# Reading a nanobody interface on ribosomal protein eS10

The nanobody in this post covers a patch of strands on the eukaryotic small ribosomal subunit protein eS10. The surface offers tyrosines, valines and a histidine, bordered by a tryptophan-bearing loop, glutamates and parts of helices.

Target sequence: MLMPKKNWVAIYELLFKEGVMVAKKDVHMPKHPELADKNVPNLHVMKAMQSLKSRGYVKEQFAWRHFYWYLTNEGIQYLRDYLHLPPEIVPATLRRSRPETGRPRPKGLEGE

Starting nanobody: QVQLQESGGGLVQAGGSLRLSCTTSGFTFRILTMSWFRQAPGEEREFVGAIEAKGGVIYYADSVKGRFTISRDNAKNTFYLQMNSLKTEDTAVYYCAAIAFSADGRSLLEYWGQGTQVTVSS

Numbering is sequential along each chain and follows no antibody scheme. Every structure, gain and loss below is a computational estimate, with nothing measured.

At the start, the binder's L32, I99, F101 and L108 spread over target V20, Y68 and Y70, while several side chains gather around target W64. The binder's second binding loop, CDR2, reaches target E18, E34 and H66. Each variant is built from the incumbent, the best design so far, and compared with it.

## 1. V57W and A97F

With V57W and A97F, predicted binding suffers. In CDR2, W57 keeps the valine's contact with target P33 and adds H66, while F97 in CDR3 meets target W64 as the alanine did. However, the binder shifts, and its T33 and S35 lose W64. The added bulk may crowd that loop, though neither substitution is tested alone.

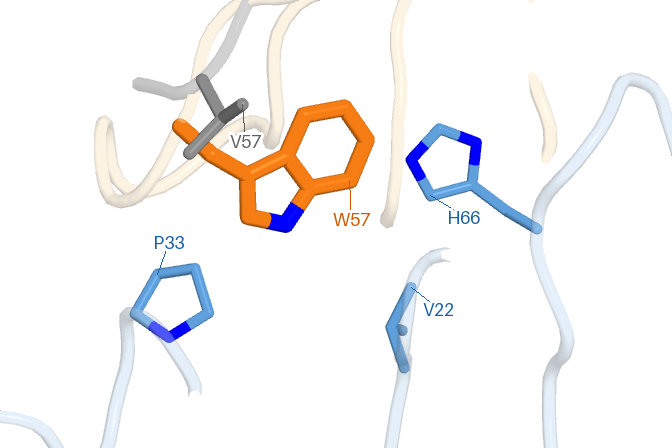
V57W beside target V22, P33 and H66, with the old side chain in gray, the new one in orange and target residues in blue. These views use one predicted model apiece and draw its polar contacts as dashes; the description keeps to bonds found in a majority of the models.

## 2. I31F

Against the target, the I31F variant is predicted to perform far worse than the incumbent. This CDR1 position has no steady contact with eS10 as either residue. Yet the pose changes, separating binder F29 from target T93 and breaking the hydrogen bond from binder E52 to target H66. The ring may act indirectly by reshaping CDR1.

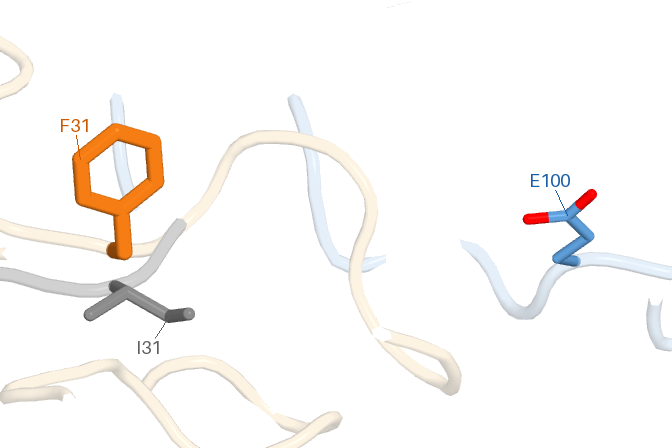
I31F, shown with target E100.

## 3. S35F and F101Y

Computed against the incumbent, S35F with F101Y comes out negative for binding. Position 35 in CDR1 trades target W64 for Y68. In CDR3, Y101 keeps target Y70 and gains a hydrogen bond to the backbone of L71, but gives up V20 and T93. Binder L32 also slides off target V20 and Y68, suggesting that the pair disturbs the hydrophobic fit over the strands.

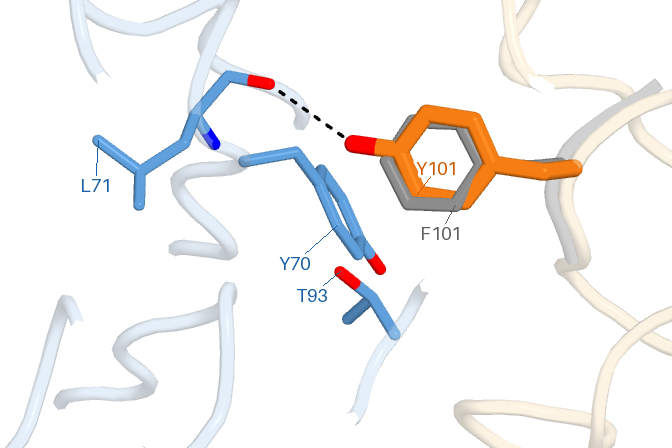
F101Y near target Y70, L71 and T93, with the old binder laid onto the new pose.

## 4. E110F

Think of E110F as a large downgrade to predicted binding. The original CDR3 glutamate lies against target W64, where an aromatic partner might seem attractive. The variant cannot be placed on the target with confidence, so there are no reliable new contacts to explain the loss.

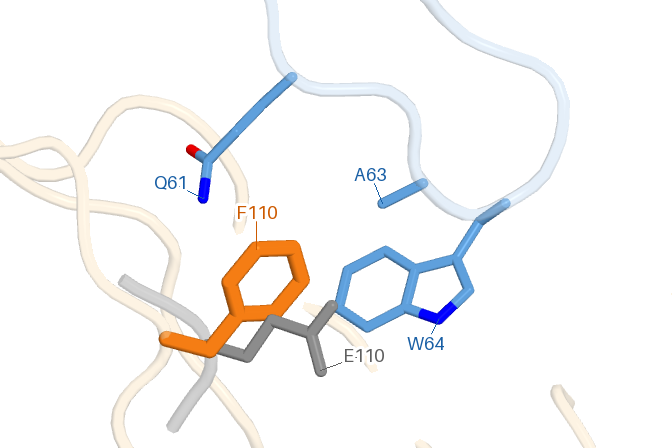
E110F, shown with target Q61, A63 and W64.

## 5. T33V and K54R

With T33V and K54R, predicted binding improves. In CDR2, K54 already forms a salt bridge with target E18. Arginine keeps it, adds one to target E34 and donates a hydrogen bond to the backbone of V20, as its broad guanidinium group can serve several partners at once.

In CDR1, V33 stays against target W64 and replaces threonine's hydrogen bond to Y68 with nonpolar contact. Binder L32, Y59 and W112 also pick up target V22, M29 and W64, respectively. Either substitution could drive the gain, and both carry forward.

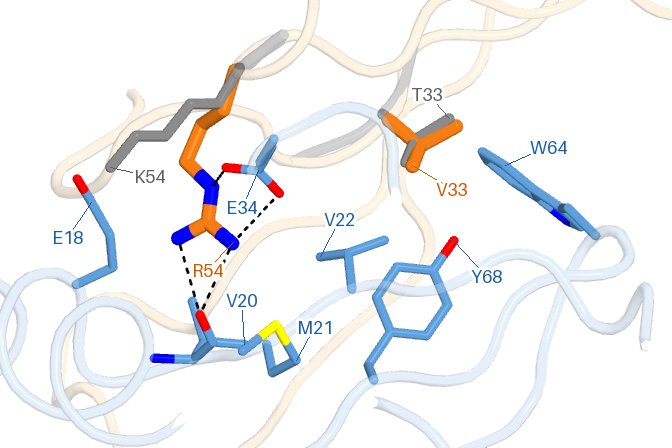
K54R and T33V among target E18, V20, E34, W64 and Y68, with the old binder laid onto the new pose.

## 6. R54F

The R54F variant is expected to perform far worse than the incumbent. Phenylalanine rests against target E18, V20, V22 and E34, but the salt bridges and backbone hydrogen bond vanish, and the binder moves. This acidic corner appears to need charge and hydrogen bond donors, which a hydrophobic ring cannot supply.

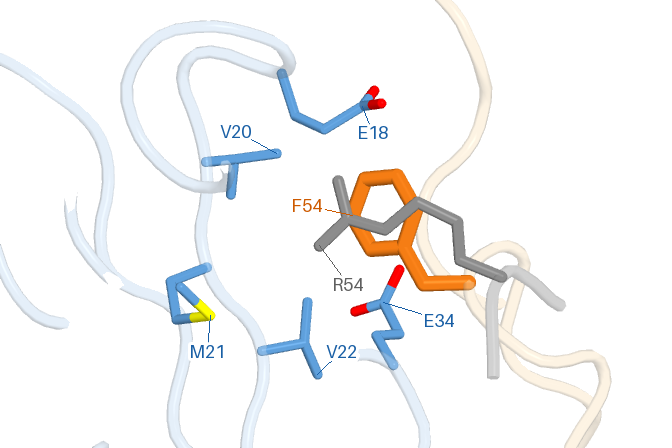
R54F beside target E18, V20, M21, V22 and E34.

## 7. F29S

For F29S, the computed outcome is strongly negative for binding. In the incumbent, this CDR1 ring lies along target T93, R96 and S97, whereas serine makes no lasting contact. The pose shifts and binder L32 loses target V22, so the ring probably anchors this edge of the interface.

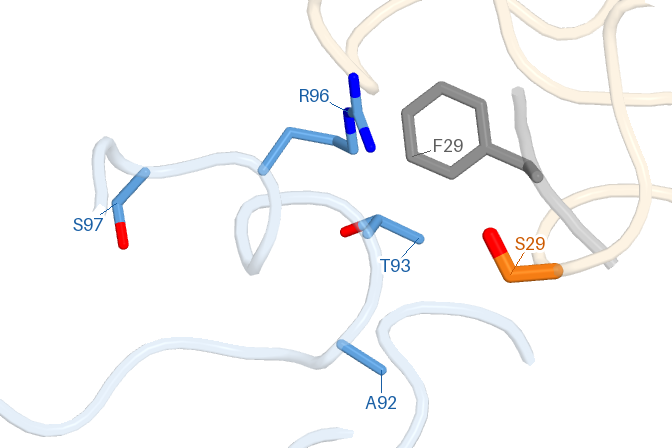
F29S beside target A92, T93, R96 and S97.

## 8. F29S and E52L

Think of F29S with E52L as a steep downgrade to modelled binding. S29 only grazes target S97. In CDR2, leucine gives up glutamate's hydrogen bond to target H66 and merely brushes V22 and E34. Since F29S is already very costly alone, this variant says little about position 52.

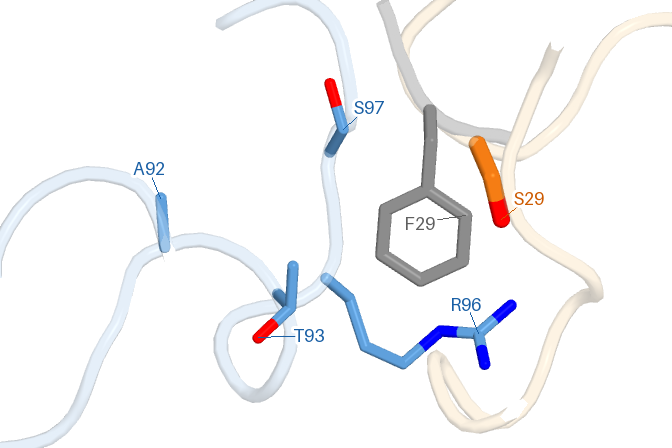
F29S in the paired variant, with target A92, T93, R96 and S97.

## 9. G55S

When it comes to G55S, predicted binding improves. The CDR2 glycine skims target E34, and serine only lightly touches P33 and E34, so the contacts do not explain the gain. Serine may steady the loop next to binder R54 by limiting backbone freedom. G55S joins the incumbent.

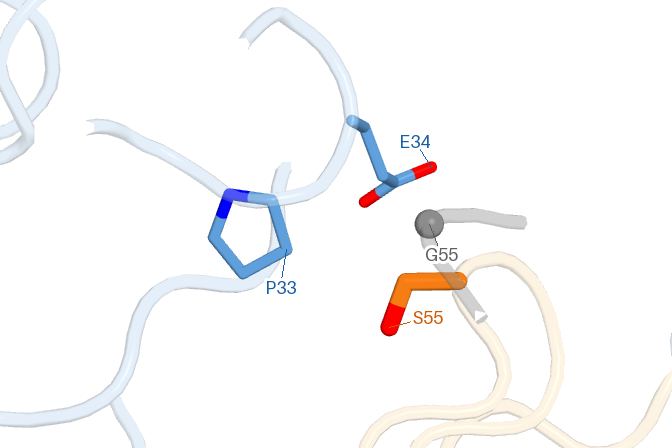
G55S next to target P33 and E34.

## 10. S55K and L108I

Against the target, the variant with S55K and L108I is predicted to fall far short of the incumbent. K55 reaches target E34 without forming a salt bridge. In CDR3, I108 retains leucine's contacts with target Q61, Y68 and Y70, but its backbone no longer hydrogen bonds to Q61. The pose shifts as well. The longer lysine, the differently branched isoleucine or both could be responsible.

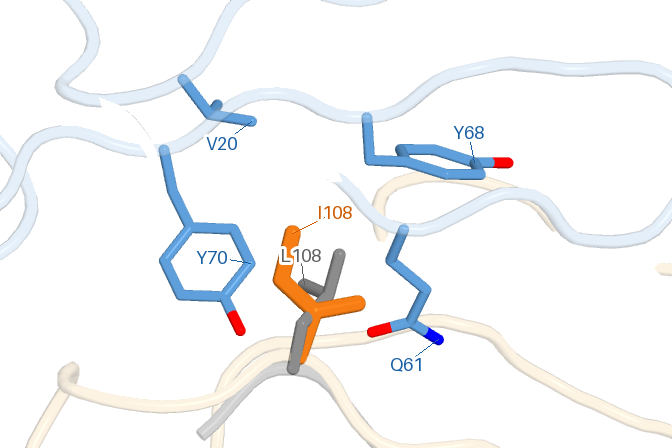
L108I among target V20, Q61, Y68 and Y70.

## 11. I99Q and L108F

Computed against the incumbent, I99Q with L108F comes out positive for binding. Q99 gives up isoleucine's contact with target W64 but stays against Y68, adding a hydrogen bond to it. F108 keeps touching target Q61 and Y68, exchanges Y70 for A63 and loses the backbone hydrogen bond to Q61.

As the binder resettles, its F101 gains target Q61 and Y68, while its S35 and A97 leave target W64. An amide and an aromatic ring plausibly suit target Y68, which offers both a hydroxyl and a flat face. These CDR3 substitutions carry forward together, with their separate effects unknown.

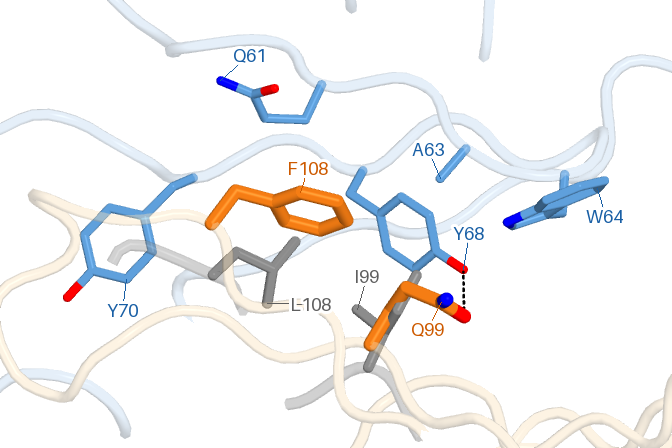
L108F and I99Q among target Q61, A63, W64, Y68 and Y70.

## 12. Q99L and F108L

Think of Q99L with F108L as a major downgrade to expected binding. Restoring L108 brings back its earlier contacts, and L99 touches target W64 and Y68 much as isoleucine did. However, leucine cannot make glutamine's hydrogen bond to Y68, and binder L32 and V33 lose target V22 and H66, respectively. This supports the Q99 and F108 pairing without showing which member matters more.

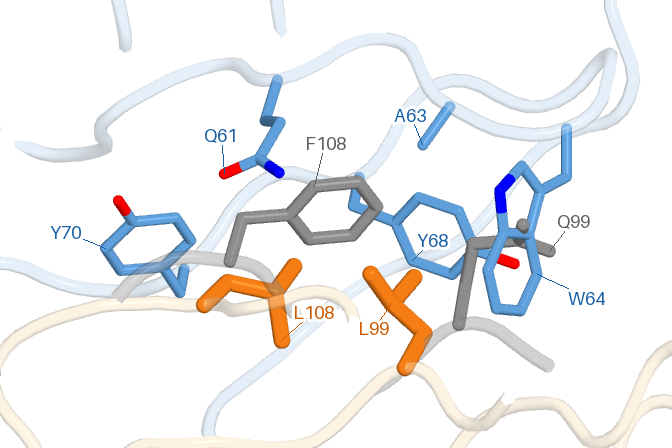
F108L and Q99L among target Q61, A63, W64, Y68 and Y70.

## 13. E52L and G105I

With E52L and G105I, predicted binding suffers badly. Binder E52 sits close to the similarly charged target E34. Leucine removes that likely repulsion, but also the hydrogen bond to target H66. In CDR3, G105 just brushes target Y70, and isoleucine finds no steady partner.

In the altered pose, binder R54 and Q99 lose their respective hydrogen bonds to target V20 and Y68. Both variants containing E52L fare poorly, which hints that the glutamate is useful, but neither isolates it.

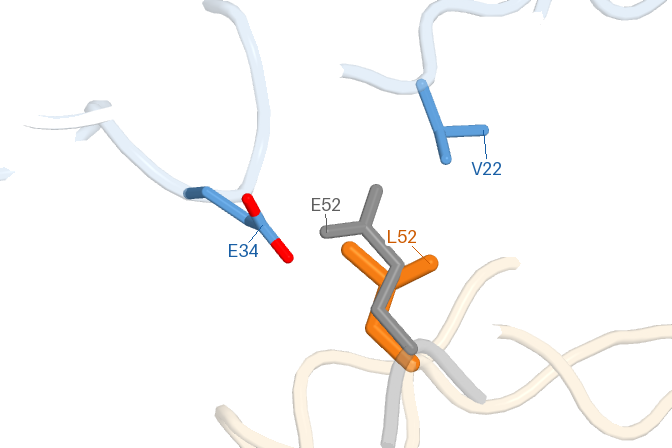
E52L near target V22 and E34, with the old binder laid onto the new pose.

## 14. G26T

The G26T variant is predicted to perform worse than the incumbent. Neither residue at this CDR1 position holds a contact with eS10, yet the binder shifts. Its F101 loses target Q61 and W69, and its A103 backbone loses a hydrogen bond to target Y70. Glycine may permit a loop shape that larger residues resist.

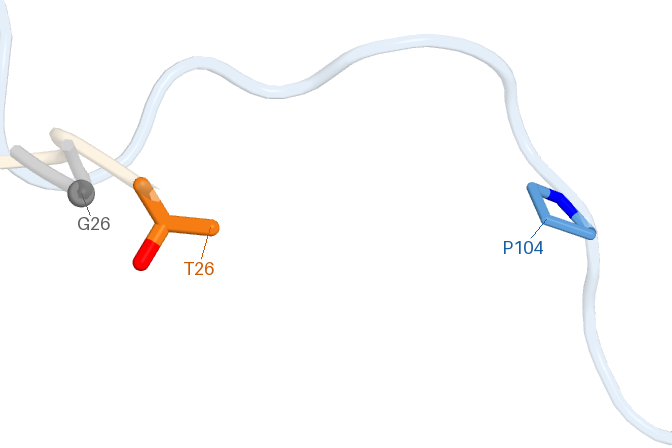
G26T, shown with target P104.

## 15. G26W and L32Y

For G26W with L32Y, the computed outcome is negative for binding. W26, like glycine, has no steady partner, while Y32 covers the same target residues as leucine: V20, V22 and Y68. Binder R30 moves near the likewise positive target R96, and binder Q99 loses its hydrogen bond to target Y68. Replacing G26 is already unfavorable in the previous variant, so the tyrosine cannot be singled out.

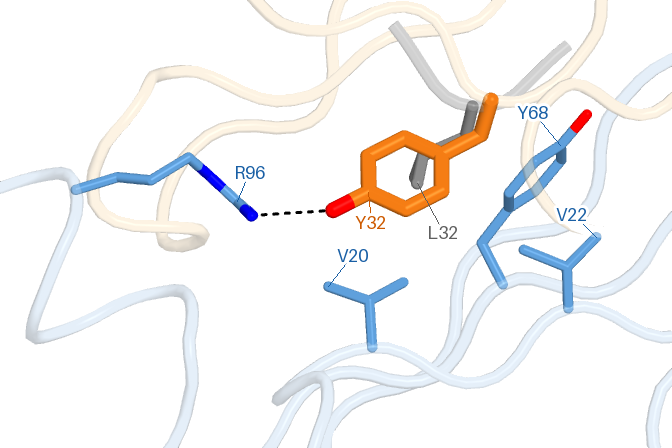
L32Y among target V20, V22, Y68 and R96.

## 16. S102F

Think of S102F as a large downgrade to predicted binding. The CDR3 serine lightly touches target Y70, while phenylalanine settles against nothing on the target. Binder R30 gains a salt bridge to target E18, but binder Q99 loses its hydrogen bond and neighboring F101 leaves target Q61 and W69. The bulky ring probably displaces the loop around it.

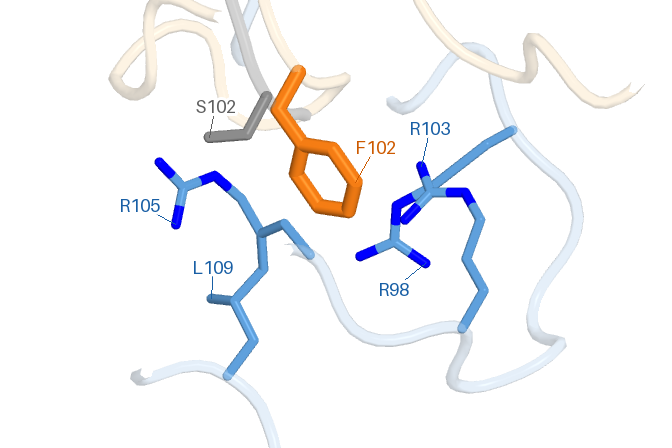
S102F with target R98, R103, R105 and L109, with the old binder laid onto the new pose.

## What eS10 wants from a binder

The best design overall is variant 11, carrying T33V, K54R, G55S, I99Q and L108F. Its interface is modelled with confidence, and its predicted binding is far better than the starting nanobody's.

Final sequence: QVQLQESGGGLVQAGGSLRLSCTTSGFTFRILVMSWFRQAPGEEREFVGAIEARSGVIYYADSVKGRFTISRDNAKNTFYLQMNSLKTEDTAVYYCAAQAFSADGRSFLEYWGQGTQVTVSS

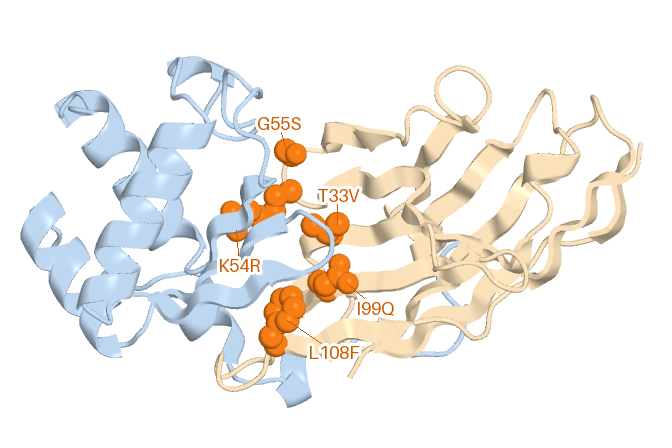
The final complex, with the target in pale blue, the binder in pale orange and side chains that differ from the start as orange spheres.

The predictions favor a largely hydrophobic center around target Y68, supplied by binder L32, V33, F101 and F108, with Q99 adding a hydrogen bond. Binder F37 and W112 flank target W64, and E110 hydrogen bonds to it. Support for the central side chains comes from paired substitutions, so they are best read as a set.

At the edges, the predictions favor arginine at binder position 54 to bridge target E18 and E34, and a large ring over serine at position 29, beside target R96. Serine is preferred to glycine at binder position 55. More tentatively, position 52 benefits from a hydrogen bond partner for target H66.

The predictions argue against replacing binder R54 or E110 with phenylalanine, and against adding bulk at binder positions 26, 31 and 102. Those positions make little or no contact with eS10, yet enlarging them shifts the modelled pose and costs contacts elsewhere.